A tryptophan beside two prolines, in a loop near the end of the chain, marks this site on a cupin from Streptomyces. The binder is a helical minibinder of 78 residues that meets the site with its first two helices and the loop between them.

Target sequence: MNIINPSEDRTIKTASAVMYGLAAPSQGSEQVATWKVSVIDGGESPVHVIDKDQIWMPIAGSFEFTVDGETEQISAGQALVVPAGSVRQFRSTGQPLEALVAMQAGALVSIPGTEGANPIPWAV

Starting binder sequence: SRELAKLIIRYGRLYARQGDSEFIVSLAGFLIRAFGMLAREVIELMREEFEGKVDGEFLEKLFRRLREDFREELEREQ

Computed backbone of the complex, before any changes:
């Protein structure tokens, strides 16, 4: 059994967010990856596609998710399934946000209209 | 593996195209600390993967920042 603590080595920052890697193949979870994400108010993701299901579970604040052109708000205590293959983008609406995310290990990210699919760094 | 690192750097290209230098610096740190790569190797791979694919003015500023932020690592690797 492995207790995994967030560490600076597996923390990756963007202009608007911090990704804290948790479970992953490098950490002994060969089938499932998890992480925590913190997003500044008004932060947003790129528009992207992932080839596995993702489950988003906010723990503070709320997110606005657009999935295949349909927009919904999700807040603390709820869970959202973002299906494999969907075109998605999220953004924070009103305050700093935190969420836990779960996804099958080995998932790849692509950008609509471009070639290539790439691993998610904080989930390896 | 070096191949996995290249794919991870390619993921970073998504953010470089959006001008997110914070992500690229953080990603470089991840590859150095978690993957155990030399800073000069990471910077060289990033140049290979971004050149011609990302705005040239942004890249010039980005690589200047990378060399400064990882100066100690680069000196140690001499």
């Amino acid at each position: 059994m492995n207790i995994i603590n967030p560490s600076e080595d597996r923390t990756i920052k963007t202009a608007s967010a911090v990704m804290y890697g948790l479970a992953a193949p490098s950490q002994g979870s060969e089938q499932v990856a998890t992480w925590k994400v913190s997003v500044i108010d008004g932060g947003e993701s790129p528009v992207h596609v992932i080839d596995k299901d993702q489950i988003w579970m906010p723990i503070a604040g709320s997110f606005e998710f657009t999935v295949d052109g349909e927009t919904e708000q999700i807040s603390a205590g709820q869970a959202l399934v973002v299906p494999a293959g969907s075109v998605r983008q999220f953004r924070s609406t009103g305050q700093p946000l935190e969420a836990l995310v779960a996804m099958q290990a080995g998932a790849l990210v692509s950008i609509p209209g471009t070639e290539g699919a790439n691993p998610i760094p904080w989930a390896v | 593996s070096r191949e996995l690192a290249k794919l991870i750097i390619r993921y970073g290209r998504l953010y470089a195209r959006q001008g997110d230098s914070e992500f690229i610096v953080s990603l470089a740190g991840f590859l150095i600390r978690a993957f155990g790569m030399l800073a000069r190797e990471v910077i060289e791979l990033m140049r290979e993967e971004f050149e011609g694919k990302v705005d040239g003015e942004f890249l010039e500023k980005l690589f200047r920042r990378l060399r400064e932020d990882f100066r100690e690592e680069l000196e140690r690797e001499q």

The structures and binding effects described here may be plausible, but all are computed rather than measured. Every substitution is in the binder, and each mutant is compared with the baseline, the best design up to that point.

## Mutant 1: L7G

Binder L7, in helix 1, rests against target P119. What happens when L7G removes its side chain?

Result: Predicted affinity increases greatly, and L7G enters the baseline. G7 only grazes target N118 and P119, while binder F30 gains target V124 and binder Y11 and Q18 each give up a contact. Removing bulk may let the helix settle better against the target loop.

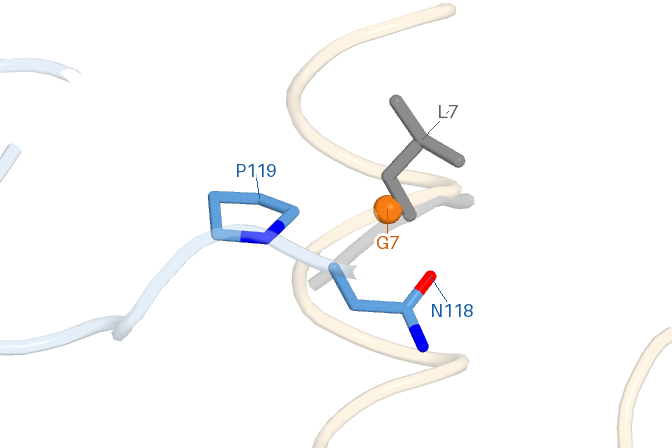
L7G beside target N118 and P119, with the old side chain gray, the new one orange and target residues blue. In every panel, a dashed line is a polar contact in that particular model; the text goes by what most predictions agree on, which may be fewer bonds.

## Mutant 2: F30N

In helix 2, binder F30 lies against target R10, I12, P121 and V124. How does a small amide, F30N, fare there?

Result: Predicted affinity decreases sharply. N30 hydrogen-bonds to the backbone of target T11 but keeps only I12 of its old partners. The new bond probably cannot repay the lost nonpolar packing.

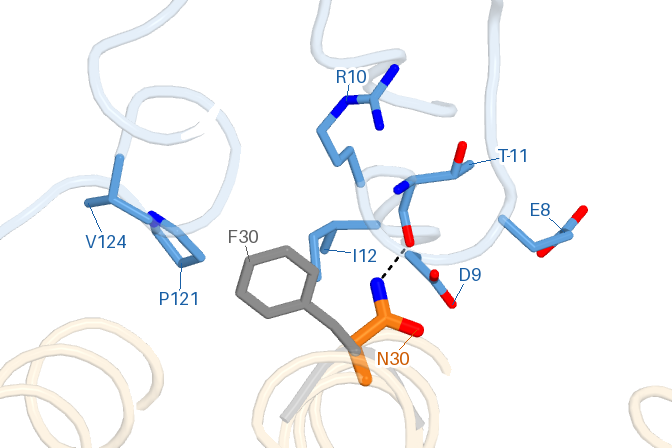
F30N among target R10, T11, I12, P121 and V124.

## Mutant 3: Y11K+F30V

Binder Y11, in helix 1, meets target V109, I120, P121 and W122, while F30 spans target R10, I12, P121 and V124. What follows when Y11K+F30V replaces both rings?

Result: There is a large decrease in predicted affinity, and the binder cannot be placed reliably. Losing two broad hydrophobic surfaces is a likely cause, though their effects cannot be separated.

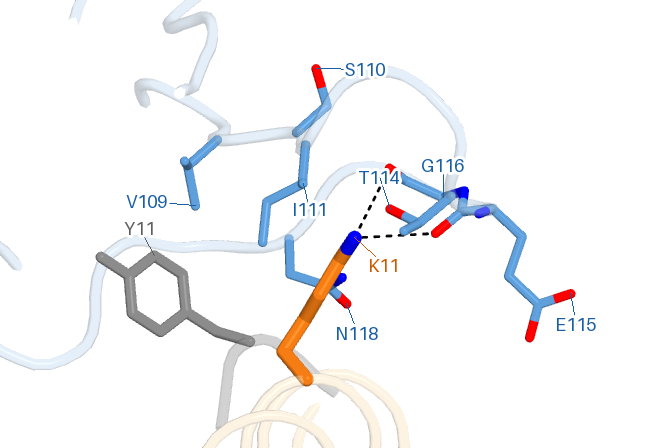
Y11K with target V109, I111, E115 and N118.

## Mutant 4: Y11I+F23N

Binder F23, in helix 2, touches target I12 and T14, and shares target W122 with binder Y11. What does Y11I+F23N do?

Result: Predicted affinity decreases steeply, with no dependable model of the complex. Isoleucine is still hydrophobic, so the cost may lie in its different shape, in the polar N23, or in both.

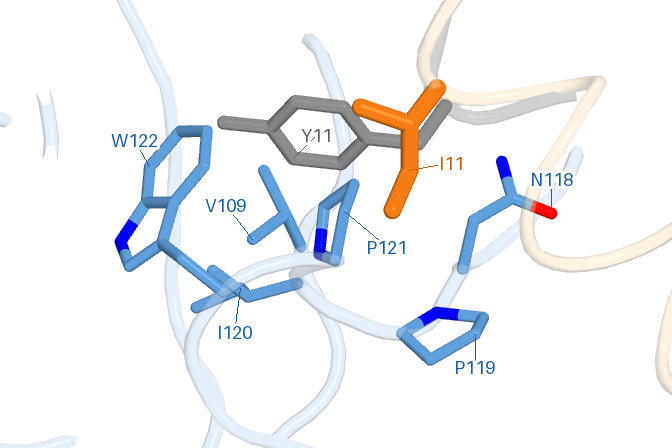
Y11I laid onto the baseline pose, near target V109, I120, P121 and W122.

## Mutant 5: F35V

Binder F35, in helix 2, contacts target V124. How does the shorter side chain of F35V compare?

Result: Predicted affinity decreases. V35 makes no lasting contact with the target, and binder Y11 loses target I120. Valine seems too short to bridge the gap.

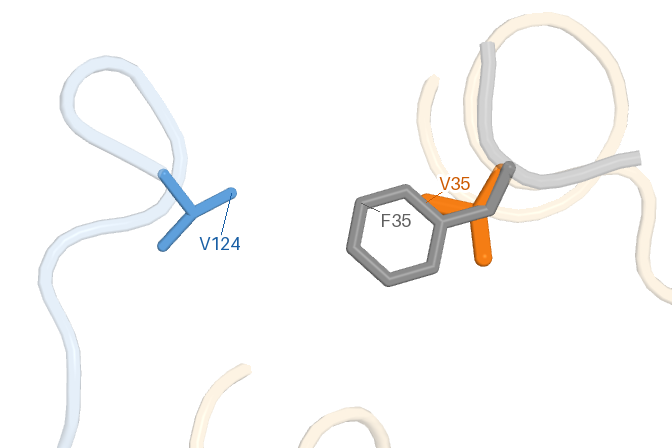
F35V opposite target V124.

## Mutant 6: D20Q+F30R

Binder D20, in the loop, touches target T14 and A15 and hydrogen-bonds to the A15 backbone. F30 covers target R10, I12, P121 and V124. What is the effect of D20Q+F30R?

Result: The pair decreases predicted affinity. Q20 keeps the hydrogen bond, and R30 bonds to the backbone of target P121 and V124, but binder S26 loses its bond to target K13. A charge on this largely nonpolar patch may be costly, although D20Q could also contribute.

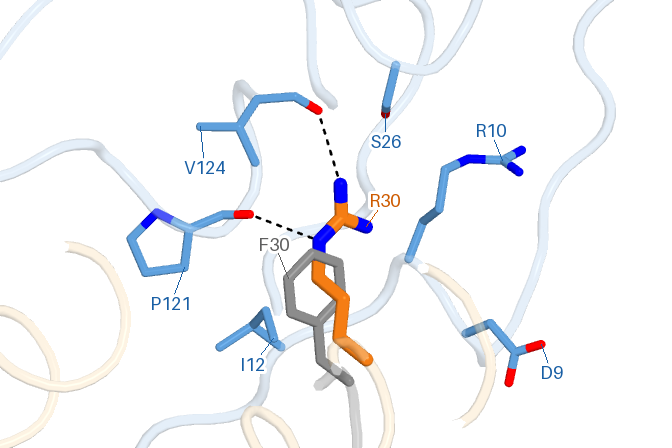
F30R among target R10, I12, P121 and V124.

## Mutant 7: R10N+L14D

In helix 1, binder R10 hydrogen-bonds to target N118, and binder L14 leans on target I111. Does R10N+L14D make a difference?

Result: Predicted affinity is about the same, and the baseline stays. Both new residues merely brush those partners, while binder Y11 gains target N118 and binder L27 gains target I12. Either the old contacts matter little or the gains offset them.

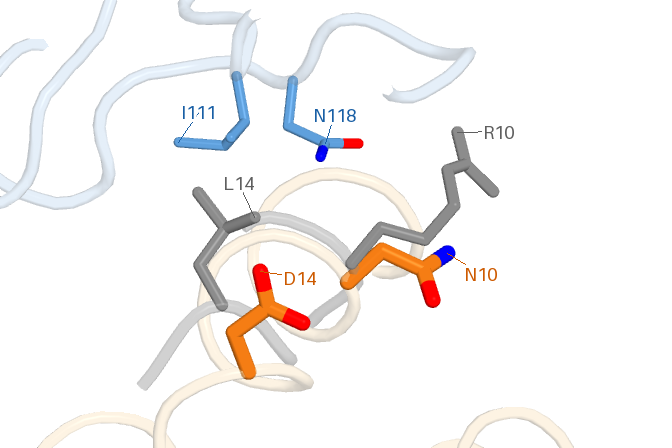
R10N+L14D beside target N118 and I111.

## Mutant 8: R10Y+Y11W

Binder R10 bonds to target N118, and its neighbor Y11 sits against target V109, I120, P121 and W122. How does the site respond to R10Y+Y11W?

Result: A large decrease in predicted affinity follows, and the binding pose is uncertain. Tryptophan may be too bulky for the space tyrosine fills, but R10Y could share the blame.

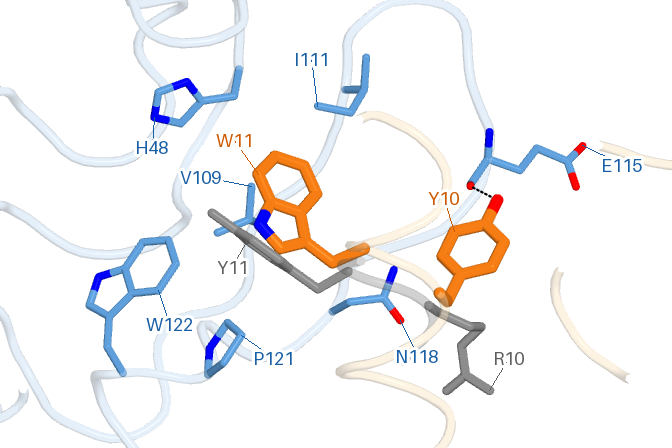
R10Y+Y11W with target V109, N118, P121 and W122.

## Mutant 9: I8L+L14Y

Along helix 1, binder I8 touches target P119, P121 and V124, and L14 touches target I111. What comes of I8L+L14Y?

Result: Predicted affinity increases strongly, and both substitutions join the baseline. L8 lies along target P119, I120 and P121, and Y14 reaches target P46 as well as I111. A better fit to the proline-rich loop, the ring's longer reach, or both could be responsible.

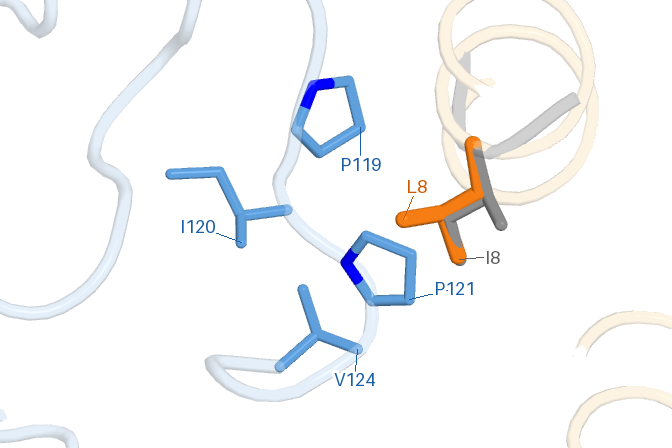
I8L beside target P119, I120, P121 and V124.

## Mutant 10: Y14F

Binder Y14 now contacts target P46 and I111. What if Y14F removes its hydroxyl?

Result: Predicted affinity holds steady, so Y14 stays. F14 has the same partners, suggesting that the ring does the packing.

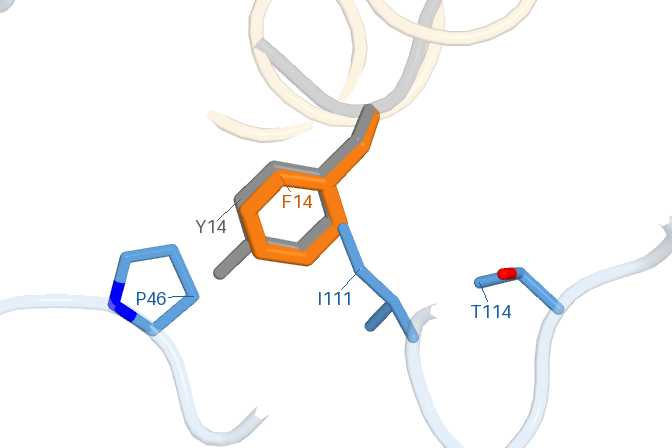
Y14F near target P46, I111 and T114.

## Mutant 11: Y11R+Y15M

Binder Y11 now meets target V109, N118, P121 and W122, and Y15, a helical turn away, meets target T14. How does Y11R+Y15M fare?

Result: Predicted affinity decreases greatly. M15 still touches target T14, but R11 keeps only target V109 and N118. Losing a ring against target P121 and W122 is the likelier cause, though neither substitution is tested alone.

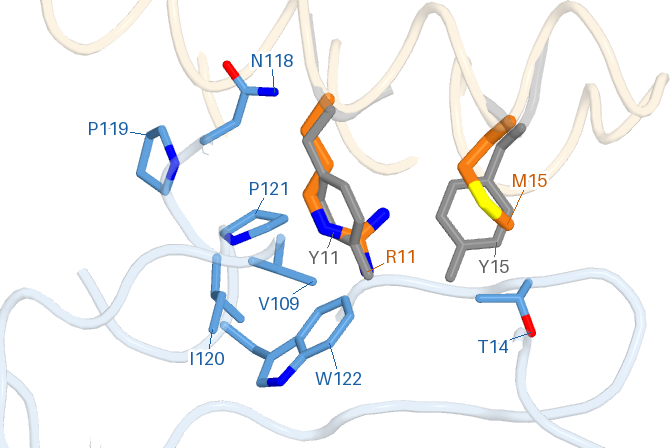
Y11R+Y15M with target T14, V109, N118, P121 and W122.

## Mutant 12: F30L

In this baseline, binder F30 touches target R10, I12 and V124. What does a smaller hydrophobic residue, F30L, do?

Result: Predicted affinity increases, and F30L is carried forward. L30 keeps target R10 and I12 and trades V124 for P121, while binder F35 gains target S26. Leucine's branched end may fit between target I12 and P121 better than a flat ring.

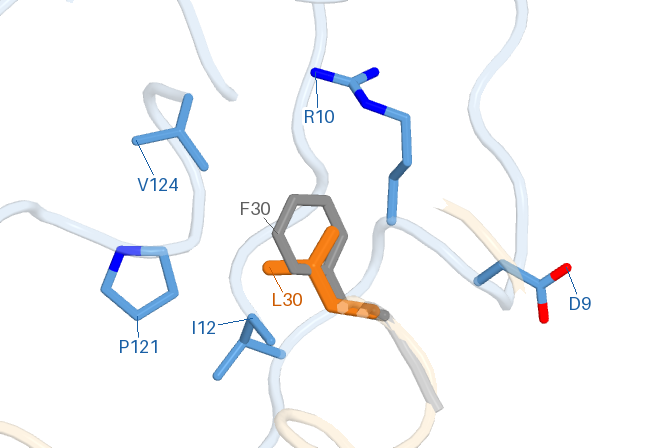
F30L among target R10, I12, P121 and V124.

## Mutant 13: L8E+F23I

Binder L8 lines target P119, I120 and P121. F23 contacts target I12, T14 and W122, and its backbone hydrogen-bonds to that of target K13. What follows from L8E+F23I?

Result: The decrease in predicted affinity is large. E8 loses target I120, I23 keeps the backbone bond but loses target W122, and binder R10 and Y11 part from target N118. Both a charge beside the prolines and the missing aromatic contact plausibly hurt.

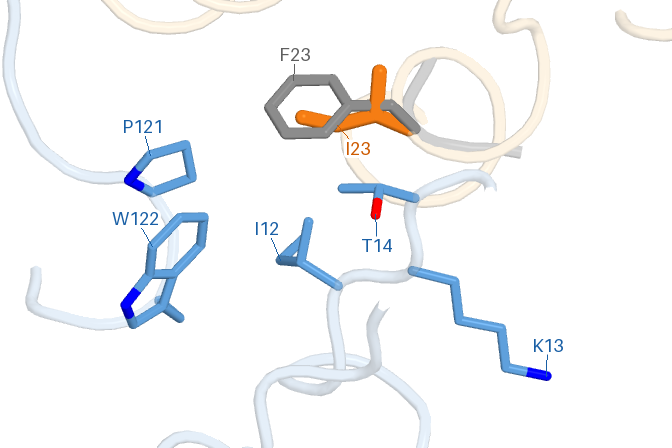
F23I near target I12, K13, T14 and W122.

## Mutant 14: E22D+R33L

In helix 2, binder E22 lies against target K13, and R33 against target D9, its salt-bridge partner in the starting design. How does E22D+R33L compare?

Result: Predicted affinity decreases. D22 hardly reaches target K13, while L33 still touches target D9 but offers no opposite charge. Weaker charge pairing at either position could explain this.

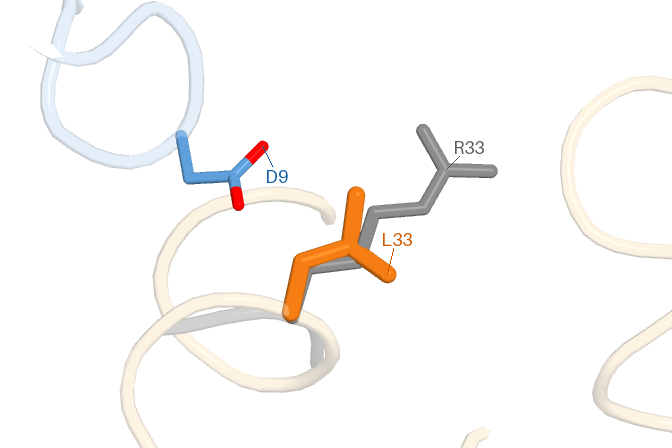
R33L beside target D9.

## Mutant 15: Y15F

Binder Y15 rests on target T14. What happens when Y15F takes away the hydroxyl?

Result: Predicted affinity is essentially unchanged, and Y15 stays. F15 keeps target T14 and adds P46, while binder Y11 loses target W122. The hydroxyl appears dispensable.

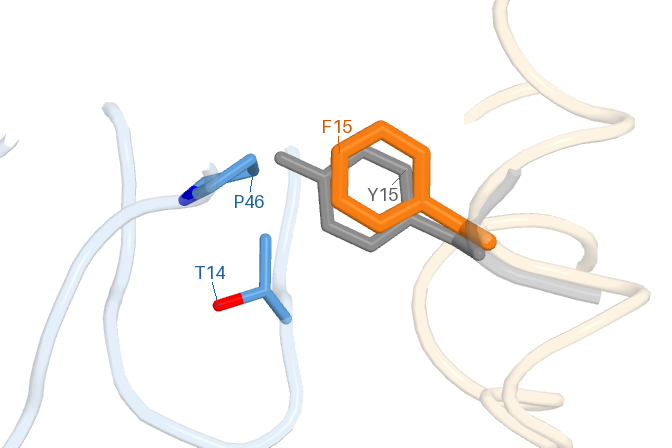
Y15F with target T14 and P46.

## Mutant 16: L30A

Binder L30 sits against target R10, I12 and P121. What does shrinking it further, with L30A, bring?

Result: It brings a decrease in predicted affinity. A30 only skims target D9 and I12, so a methyl group probably leaves the patch underfilled.

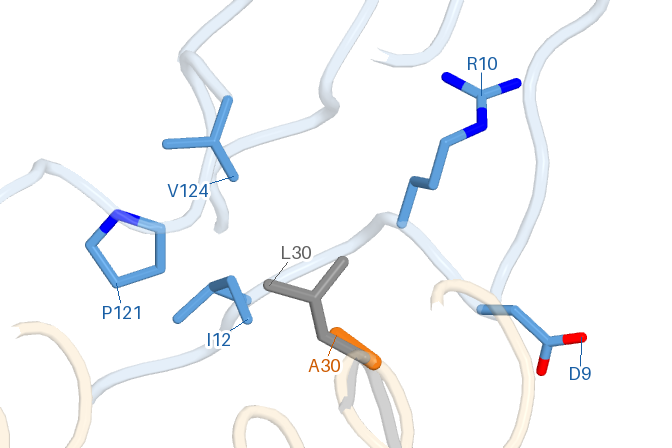
L30A near target D9, R10, I12 and P121.

## Mutant 17: L27P+L30E

In helix 2, binder L27 touches target P121, and L30 touches target R10, I12 and P121. What is the effect of L27P+L30E?

Result: Predicted affinity decreases sharply, and no trustworthy pose emerges. Proline can disrupt a helix and glutamate is costly to bury, so either might be enough.

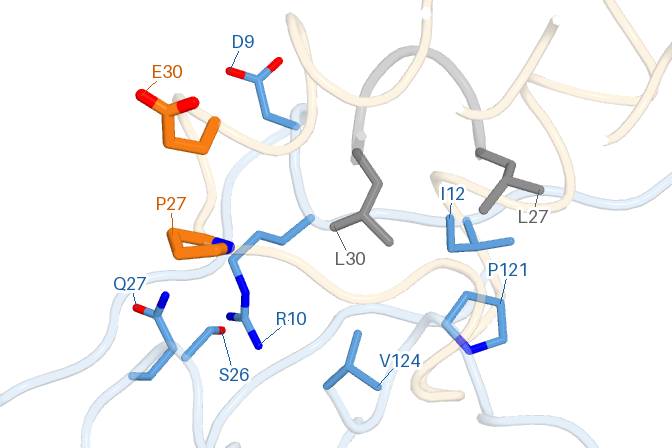
L27P+L30E laid onto the baseline pose, near target R10, I12 and P121.

## Mutant 18: L30H

Binder L30 covers target R10, I12 and P121. How does the polar ring of L30H compare?

Result: Histidine decreases predicted affinity. H30 retains target R10 and I12 but loses P121, consistent with a preference for a nonpolar side chain here.

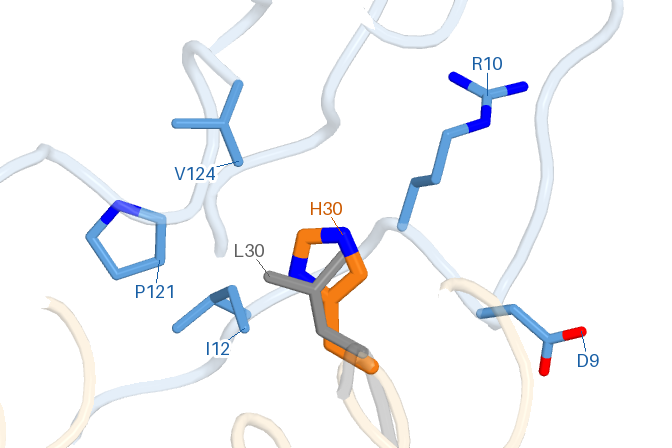
L30H among target R10, I12 and P121.

## Mutant 19: G12A

Binder G12, in helix 1, has no consistent contact with the target. Does G12A change anything?

Result: Predicted affinity stays about level, and G12 remains. A12 makes no consistent contact either. Alanine generally suits helices better than glycine, but no benefit shows here.

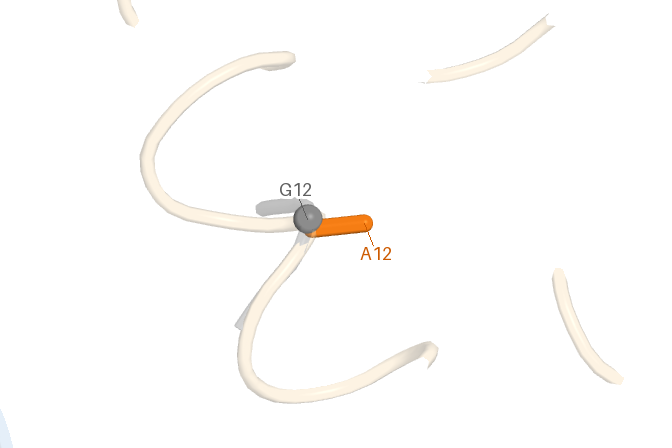
G12A, with no target residue close enough to draw.

## What the target wants

The best design overall is mutant 12, which carries L7G+I8L+L14Y+F30L and has far higher predicted affinity than the start.

Final binder sequence: SRELAKGLIRYGRYYARQGDSEFIVSLAGLLIRAFGMLAREVIELMREEFEGKVDGEFLEKLFRRLREDFREELEREQ

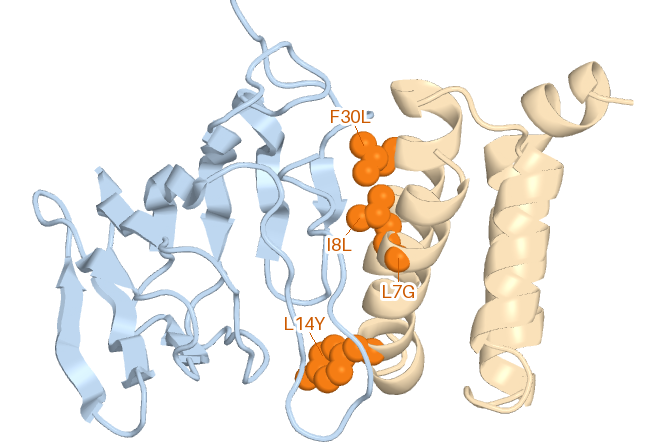
The final complex, with the target pale blue, the binder pale orange and side chains that differ from the start as orange spheres.

The predictions favor a hydrophobic face fitted to target I12 and the loop from P119 to V124. On binder helix 1, they favor glycine over leucine at 7, tyrosine at 11, and leucine at 8 together with an aromatic ring at 14. Tyrosine and phenylalanine serve about equally at 14 and 15.

On helix 2, they favor keeping F23 against target W122, L27 against target P121 and F35 within reach of target V124. Position 30 has the clearest preference: leucine beats phenylalanine, alanine and histidine, and asparagine falls far below phenylalanine. Around this core, binder D20, F23 and S26 hydrogen-bond to the target backbone, and E22 and R33 face opposite charges.

The predictions argue against tiny or polar residues at 30 and a short side chain at 35. They also discourage replacing Y11 or F23, putting charge into the hydrophobic face, or placing proline in helix 2, although that evidence comes only from paired substitutions.